User: A serine at the start of a helix, where carrier domains typically receive their phosphopantetheine arm, marks this site on a carrier domain-containing protein from Paenibacillus. The binder is an antibody Fv.

Target: MSGEVKVADFNARFNEILQKNIELLTIDESVLQSDLETVGLNSISFVKLIVALENEFDVEFENEILIIDHFATLGHFKDGVQKLVEGQDH

Starting heavy and light chains: VH: EVQLVQSGAEVKKPGESLKISCKGSGYDFADSFVGWVRQMPGKGLEWMGDILPDYSYTTYSEKFKVQVTISADKSISTAYLQWSSLKASDTAMYYCARGLGFGLPDDDDSDDYWGQGTLVTVSS VL: DIVMTQTPLSLSVTPGQPASISCRSSQSLPKYFGHTLLHWYLQKPGQSPQLLIYKVSNRASGVPDRFSGSGSGTDFTLKISRVEAEDVGVYYCSQSDFRGVTFGQGTKVEIK

Structure prediction before any mutation:
């Protein structure tokens, strides 16, 4: 129960920030399987996304998150952020 | 036309405070990073830090992190660099620039924009 | 922190002759959206710096085609195929990442 609530809470918060920062109407599996450039991210919008995520989750991202080419898809990026956020949730 | 206009030259004494400004026009000021660059007399360029005004998100060089404060007022499209207590070693030219930090603007804008510089002289 | 090292620090060139400036990073530069954020600036005497080359090899607006940039990993080069009098000044390389900007020490180019 606790883990499921935590995952749903992260998903909702992440998706809201993503939609706001790259102006998507919905986040679905097709969007999550796309590379970040295809969903409309560029250098500036990526920086804004990172700033928004750091503020929302009260974290400071390191290079493993900030080197965007580590992630083949938006979903992989989301999973990386989630792992960091949940790892610091102590 | 994109412009960054800086406040005028300053002559100060050690221990005095100072706040210099950089006013941006001709672009979306709140949505672009503004960086500050120091150039000591006869020396190269040193990045001091930058700010994204829309989030008041500020990043500092470790060298300058405790020495200066970077801020912005997006309602008047102005960024600031501030010292609480100047030292003689702060004597330098200070530039503001758009596009420093992460990435250049993405629309076929292949230019950077720099202010004209603010000369700060700190001497007894 | 990444250190950017330029060589030479000073270059005296006969007009019409080529010039080459090296910029080396202390570690391999990351890529963002397939691009290395390695840039070159020219600061002419008495002026603010101006962008010359961005993302390794792209000329900024109005920059003559005698300027070219290349490189990858840790080693980057700015070349001027034929130096003209208007090319005098100090050339800086820089790298950007999400957390900051690092400049090289600068290379002063003079006409002899």
């Amino acid at each position: 129960m606790s883990g499921e609530v935590k995952v749903a809470d992260f998903n909702a918060r992440f998706n809201e920030i993503l939609q706001k920062n790259i102006e998507l109407l919905t986040i679905d599996e097709s969007v999550l399987q796309s590379d970040l450039e295809t969903v409309g991210l560029n250098s500036i919008s990526f920086v804004k996304l990172i700033v928004a995520l750091e503020n929302e989750f009260d974290v400071e991202f390191e290079n493993e998150i900030l080197i965007i080419d580590h992630f083949a898809t938006l979903g992989h990026f989301k999973d990386g952020v989630q792992k960091l956020v949940e790892g610091q949730d102590h | 036309e994109v412009q960054l206009v800086q406040s005028g030259a300053e002559v100060k004494k050690p221990g005095e405070s100072l706040k210099i400004s950089c006013k941006g026009s001709g672009y979306d000021f709140a949505d672009s990073f503004v960086g500050w660059v120091r150039q000591m007399p006869g020396k190269g360029l040193e990045w001091m830090g930058d700010i994204l005004p829309d989030y008041s998100y500020t990043t500092y060089s470790e060298k300058f992190k405790v020495q200066v404060t970077i801020s912005a007022d997006k309602s008047i499209s102005t960024a600031y660099l501030q010292w609480s207590s100047l030292k003689a070693s702060d004597t330098a030219m200070y530039y503001c620039a758009r596009g420093l930090g992460f990435g250049l603007p993405d629309d076929d804008d292949s230019d950077d924009y720099w202010g004209q510089g603010t000369l700060v002289t700190v001497s007894s | 922190d990444i250190v950017m090292t330029q060589t030479p620090l000073s270059l005296s060139v006969t007009p019409g002759q080529p010039a080459s400036i090296s910029c080396r990073s202390s570690q391999s530069l990351p890529k963002y959206f397939g691009h290395t954020l390695l840039h070159w600036y020219l600061q002419k005497p008495g002026q603010s710096p101006q962008l010359l080359i961005y993302k390794v090899s792209n000329r900024a607006s109005g920059v003559p085609d005698r300027f070219s940039g290349s490189g990858s990993g840790t080693d980057f080069t700015l070349k001027i195929s034929r130096v003209e009098a208007e090319d005098v000044g100090v050339y800086y390389c820089s790298q950007s990442d999400f957390r900051g900007v690092t400049f090289g020490q600068g290379t002063k180019v003079e006409i002899k």

How should I read the comparisons?

Advisor: Every structure and effect here is a model's prediction, plausible but never checked by experiment. Each design is compared with the parent sequence, the best so far. Numbering is sequential along each chain; antibody residues are marked heavy or light, and all others are the target's.

User: What happens with light phenylalanine 33 to lysine?

Advisor: The phenylalanine lies against Glu37, Leu41, Asn42, Ser43, Phe46 and Ile68, with a backbone hydrogen bond to Asp69. With lysine, predicted affinity is far lower, and the antibody cannot be placed reliably. A flexible, charged chain probably cannot replace a ring in this partly hydrophobic pocket.

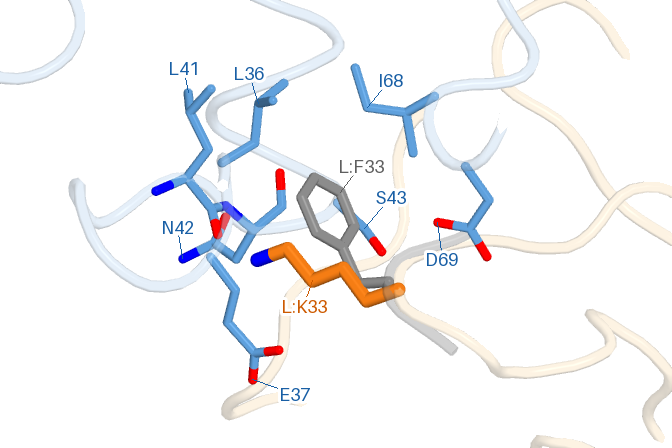
Light phenylalanine 33 (gray) to lysine (orange), overlaid on the parent pose, with target Leu41, Ser43 and Ile68 in blue. In every panel, a dashed line is a polar contact in that particular model; the text follows the consensus of the predictions, so the two can differ.

User: What about heavy phenylalanine 102 to leucine, light proline 30 to valine and light tyrosine 32 to leucine together?

Advisor: Heavy Phe102 has no consistent partner, light Pro30 rests on Ile67, and light Tyr32 grazes Leu66 through Asp69. The design comes out level in the prediction. Heavy Leu102 reaches Val47 and light Leu32 meets Ser43, while light Val30 lets go of Ile67. Gains and losses may cancel, and the parent sequence stays.

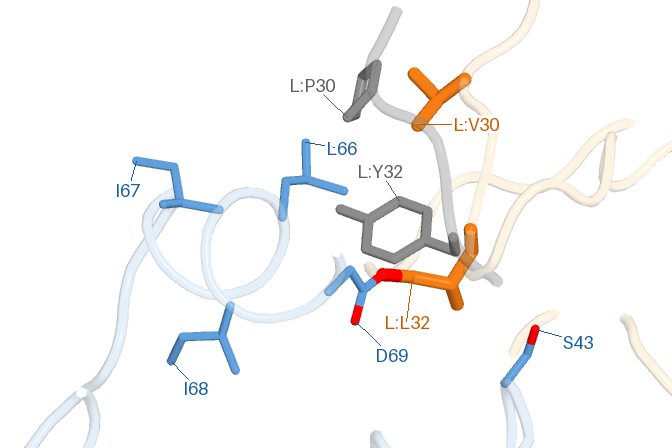
Light tyrosine 32 to leucine and light proline 30 to valine, near Ser43 and Ile67.

User: And heavy phenylalanine 102 to histidine?

Advisor: The original ring has no steady hold on the target, and predicted affinity is about the same after the substitution. Histidine touches Val47 while heavy Tyr55 leaves Lys48, apparently an even trade.

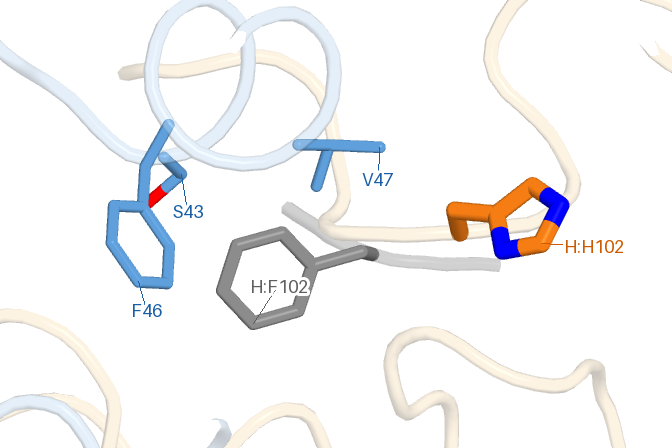
Heavy phenylalanine 102 to histidine, beside Ser43, Phe46 and Val47.

User: What does light proline 30 to valine do alone?

Advisor: Proline sits against Ile67. Replacing it is expected to leave affinity much as it is. Valine loses that contact and heavy Tyr55 picks up Ala52, which suggests that the proline's contribution is dispensable.

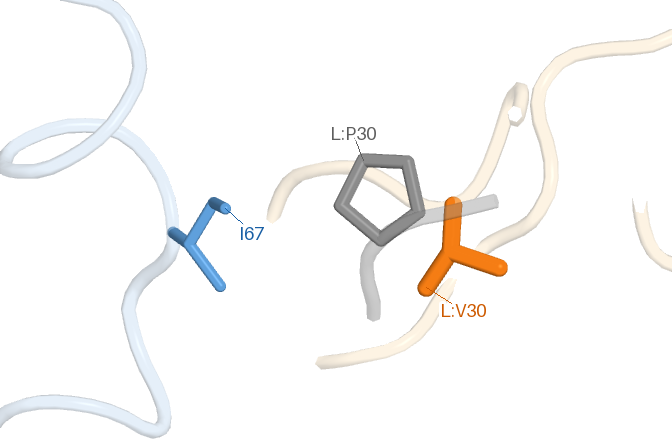
Light proline 30 to valine, next to Ile67.

User: How about light glycine 34 to arginine?

Advisor: Glycine offers only a backbone hydrogen bond to Asp69. The substitution is expected to enhance affinity, and it enters the parent sequence. Arginine keeps that bond and adds a salt bridge to Glu37, while heavy Asp54 pairs with Lys48. A long, positive side chain plausibly suits this acidic edge of the site.

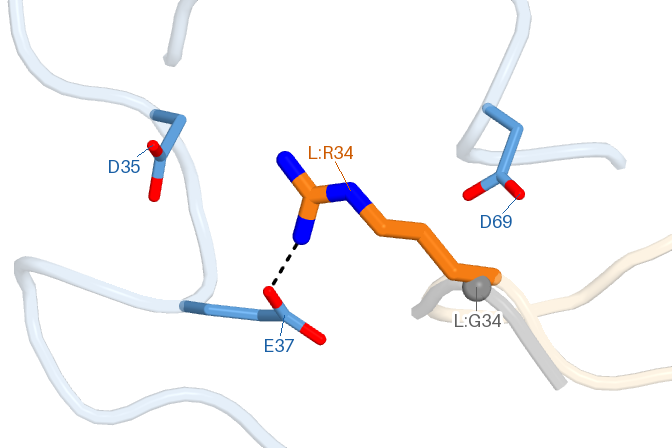
Light glycine 34 to arginine, with Asp35, Glu37 and Asp69.

User: And heavy phenylalanine 33 to histidine?

Advisor: This phenylalanine leans on Val47. The design performs about equally in silico and is not kept. Histidine meets the same valine, so either flat ring seems adequate.

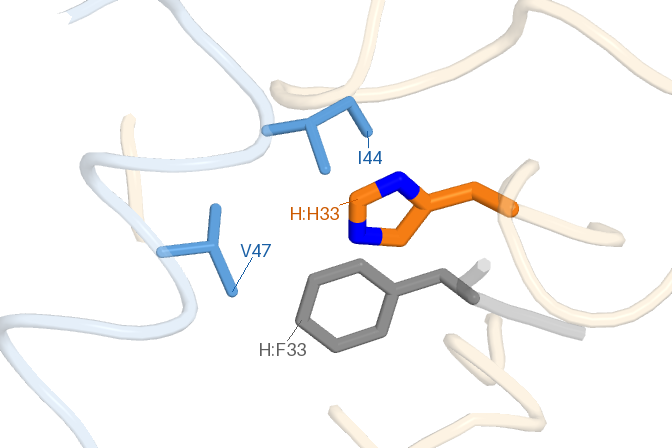
Heavy phenylalanine 33 to histidine, near Ile44 and Val47.

User: What follows from light arginine 99 to methionine?

Advisor: The arginine forms a salt bridge with Glu54, hydrogen bonds to the Phe61 backbone and lies along Leu66. Methionine comes out behind in the prediction. It touches Asn63 instead, and the light chain's backbone bonds to Asp69 disappear, as does the bridge from heavy Asp54 to Lys48. Length without charge or hydrogen bond donors is probably insufficient here.

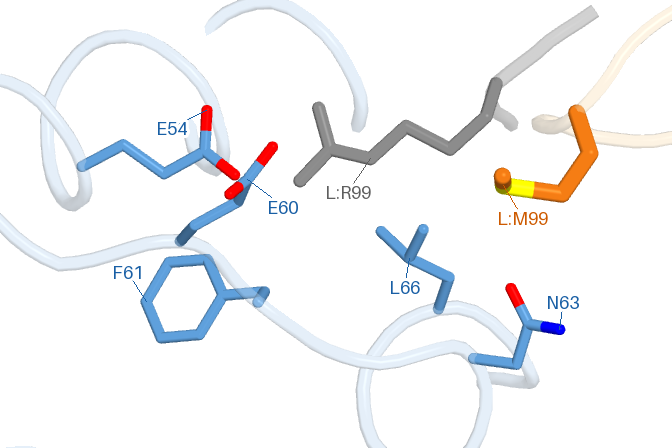
Light arginine 99 to methionine, among Glu54, Phe61, Asn63 and Leu66.

User: Suppose we combine heavy phenylalanine 33 to leucine, heavy leucine 104 to glutamate and light phenylalanine 98 to tyrosine?

Advisor: Heavy Phe33 touches Val47, heavy Leu104 has no regular contact, and light Phe98 covers Val47, Ile50 and Leu66. The combination underperforms in silico. Heavy Leu33 loses Val47, heavy Glu104 only brushes Ser43, and light Tyr98 keeps the ring's partners. Heavy Asp54 also parts from Lys48. This design alone cannot show which substitution is responsible.

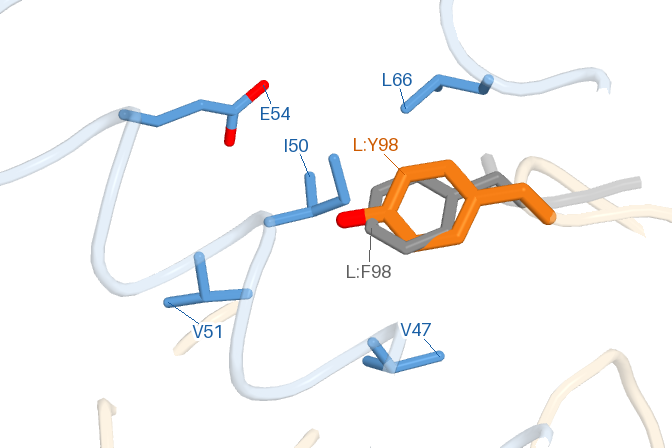
Light phenylalanine 98 to tyrosine, with Val47, Ile50 and Leu66.

User: What about light tyrosine 32 to leucine by itself?

Advisor: In the current parent sequence, the tyrosine rests on Ile67. Leucine is expected to reduce affinity. It contacts Ser43 and Phe46, while heavy Phe102 loses Ser43 and the contacts around Lys48 rearrange. A ring may fill this space better, although leucine is tolerated in the earlier combination, so context probably matters.

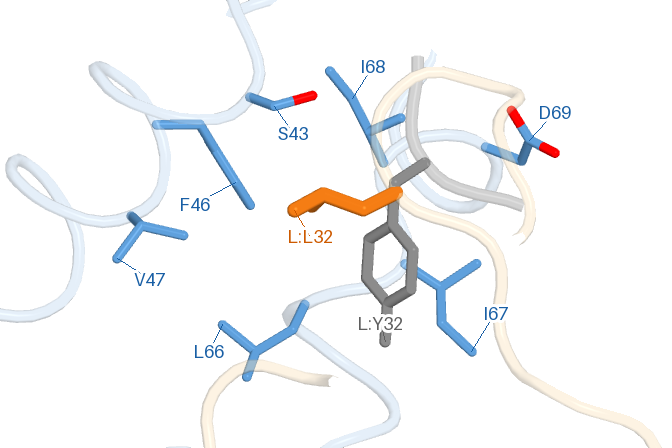
Light tyrosine 32 to leucine, near Ser43, Phe46 and Ile67.

User: And heavy aspartate 31 to isoleucine?

Advisor: The aspartate makes a salt bridge with Lys48. Predicted affinity hardly moves, so the parent sequence stands. Isoleucine merely skims Ile44 and Lys48. The bridge may be worth little, as is common when water competes for exposed charges.

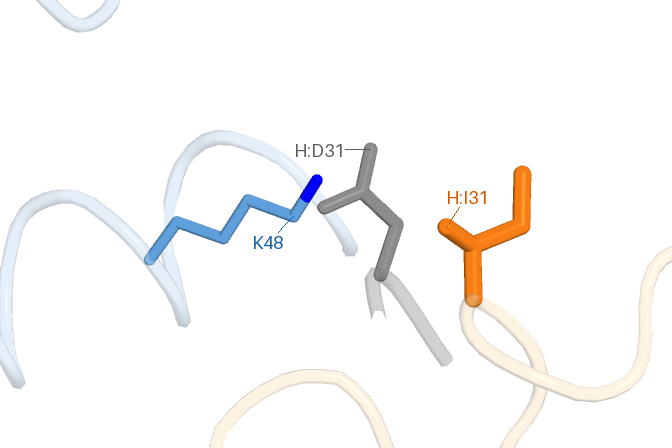
Heavy aspartate 31 to isoleucine, beside Lys48.

User: How does light phenylalanine 98 to tyrosine fare alone?

Advisor: The phenylalanine occupies the hydrophobic patch of Val47, Ile50 and Leu66. Predicted affinity is lower with tyrosine. It keeps those partners and even hydrogen bonds to Glu54, but heavy Asp54 and heavy Tyr55 lose Lys48. The new bond may not repay the cost of stripping water from the hydroxyl.

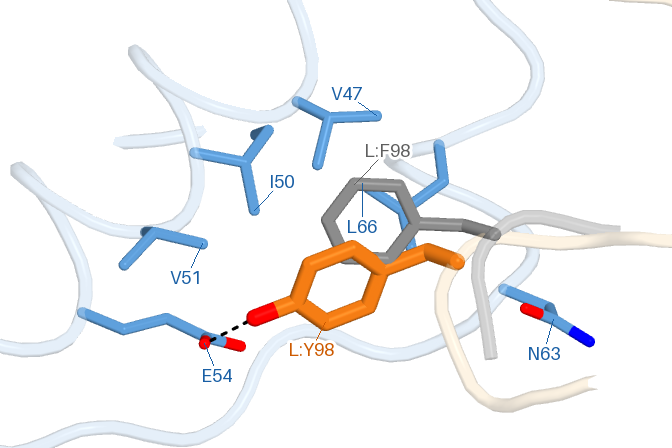
Light phenylalanine 98 to tyrosine, with Val47, Ile50, Glu54 and Leu66.

User: What does light arginine 34 to isoleucine do?

Advisor: Arginine pairs with Glu37 while its backbone bonds to Asp69. Isoleucine comes out far behind in the prediction, with no dependable binding orientation. Lost charge is unlikely to explain everything, since glycine supports a complex here. Branching close to the backbone may crowd or distort the loop.

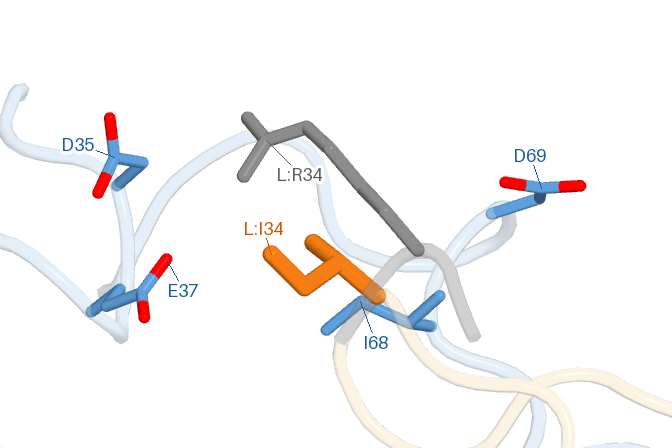
Light arginine 34 to isoleucine, near Glu37, Ile68 and Asp69.

User: And light phenylalanine 98 to histidine?

Advisor: The ring again starts against Val47, Ile50 and Leu66. Histidine underperforms in silico, and the modelled complex is too uncertain to read contacts from. Together with the tyrosine result, this suggests that the patch prefers a wholly nonpolar ring.

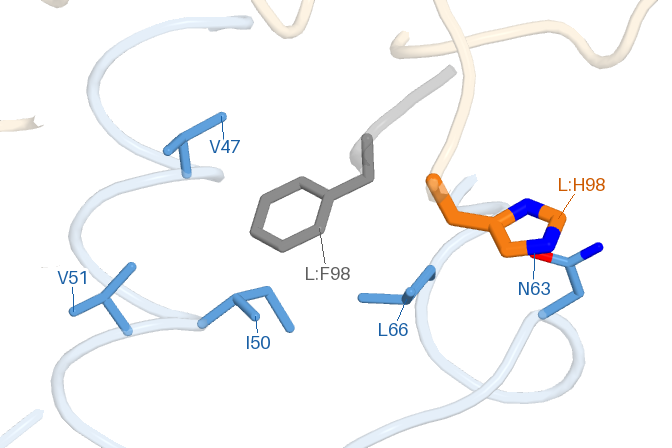
Light phenylalanine 98 to histidine, overlaid on the parent pose beside Val47, Ile50 and Leu66.

User: What about heavy aspartate 112 to valine, light tyrosine 32 to phenylalanine and light glycine 100 to threonine?

Advisor: Of these, only light Tyr32 steadily touches the target, at Ile67. The design comes out ahead in the prediction, and all three substitutions join the parent sequence. Light Phe32 now meets Ser43, while the other two remain without steady contacts. Elsewhere, heavy Leu52 reaches Val51, and heavy Asp31 settles against Lys48 as heavy Asp54 and heavy Tyr55 release it. Similar shifts accompany light Leu32 alone, so the contacts do not explain the gain, and no single substitution can take the credit.

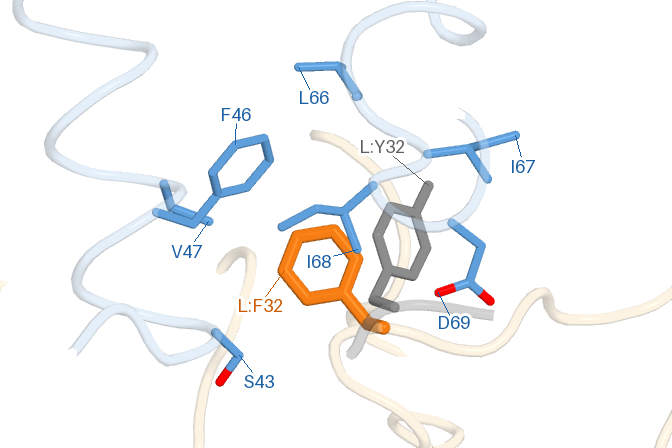
Light tyrosine 32 to phenylalanine, near Ser43, Phe46 and Ile67.

User: How does heavy tyrosine 55 to glutamine compare?

Advisor: The tyrosine spans Val51, Ala52 and Asn55. Predicted affinity is essentially unchanged, and glutamine is not kept. It retains only Val51, while heavy Leu52 moves from Val51 to Lys48. The ring's wider reach seems to add little.

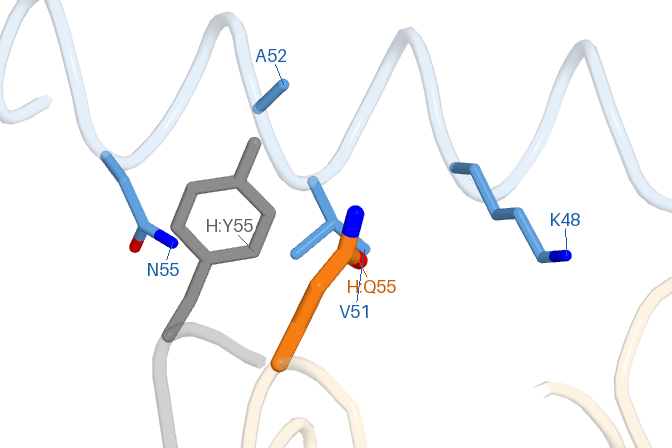
Heavy tyrosine 55 to glutamine, with Lys48, Val51, Ala52 and Asn55.

User: And heavy tyrosine 57 to leucine with light phenylalanine 33 to valine and light arginine 99 to leucine?

Advisor: Heavy Tyr57 touches Val51, light Phe33 fills the pocket around Leu36, Leu41, Phe46 and Ile68, and light Arg99 engages Glu54, Phe61 and Leu66. The design is expected to reduce affinity greatly, and no trustworthy complex emerges. Both light positions are sensitive in earlier designs, making them likely contributors, but the three effects cannot be separated.

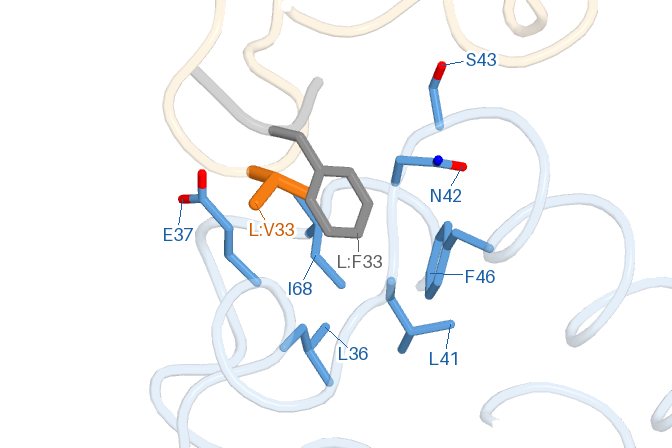
Light phenylalanine 33 to valine, among Leu36, Leu41, Phe46 and Ile68.

User: What about heavy tyrosine 55 to isoleucine?

Advisor: The tyrosine still lies across Val51, Ala52 and Asn55. This design outperforms by a wide margin in silico and becomes the parent sequence. The antibody shifts, setting isoleucine against Lys48 and Val51. Heavy Leu52 trades Val51 for Ile44 and Lys48, and heavy Asp54 replaces heavy Asp31 in packing against that lysine. A compact hydrophobic side chain may seat the loop on the helix better than bulky tyrosine or polar glutamine.

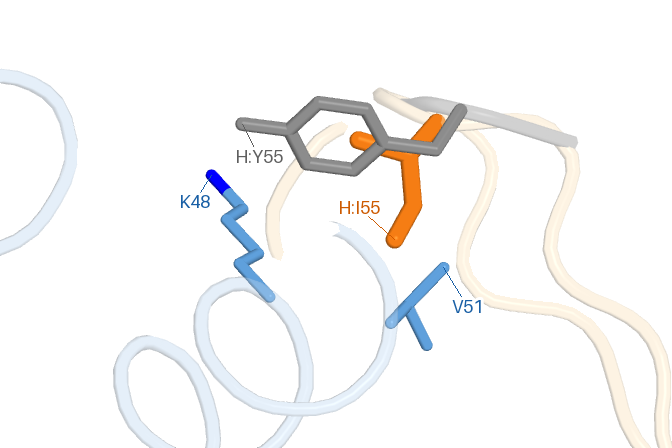
Heavy tyrosine 55 to isoleucine near Lys48 and Val51, with the earlier antibody overlaid on the new pose.

User: Which design is best overall?

Advisor: That one, with predicted affinity far higher than at the start and a confidently modelled interface. It carries heavy Ile55 and Val112, and light Phe32, Arg34 and Thr100.

Its sequence: VH: EVQLVQSGAEVKKPGESLKISCKGSGYDFADSFVGWVRQMPGKGLEWMGDILPDISYTTYSEKFKVQVTISADKSISTAYLQWSSLKASDTAMYYCARGLGFGLPDDDDSDVYWGQGTLVTVSS VL: DIVMTQTPLSLSVTPGQPASISCRSSQSLPKFFRHTLLHWYLQKPGQSPQLLIYKVSNRASGVPDRFSGSGSGTDFTLKISRVEAEDVGVYYCSQSDFRTVTFGQGTKVEIK

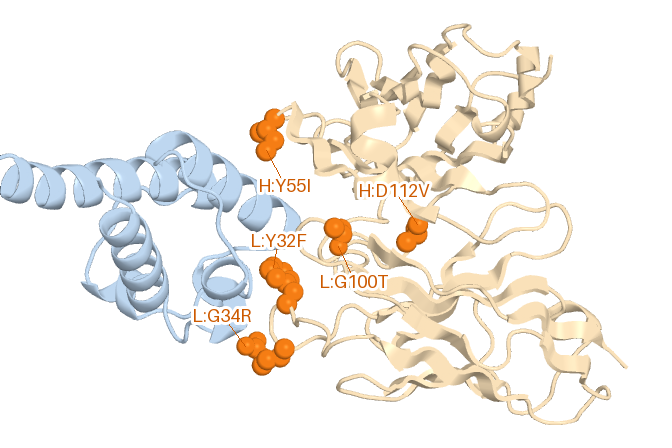
The final complex, with the target pale blue, the antibody pale orange and side chains that differ from the start as orange spheres.

User: So what does this target want from a binder?

Advisor: The predictions favor a hydrophobic center flanked by positive charges. Light Phe33 belongs against Leu36, Leu41 and Ile68, and light Phe98 against Phe46, Val47, Ile50 and Leu66, with light Phe32 also covering Phe46. At the edges, light Arg34 pairs with Glu37 and light Arg99 with Glu54, while the light backbone bonds to Asp69. Heavy position 55 does best with compact, nonpolar isoleucine against Lys48 and Val51.

They disfavor charge at light 33, polar rings at light 98, isoleucine at light 34, leucine alone at light 32 and loss of arginine at light 99. Heavy 31, 33 and 102 and light 30 tolerate the single substitutions tried, so a contact gained or lost does not by itself mean a change in predicted affinity.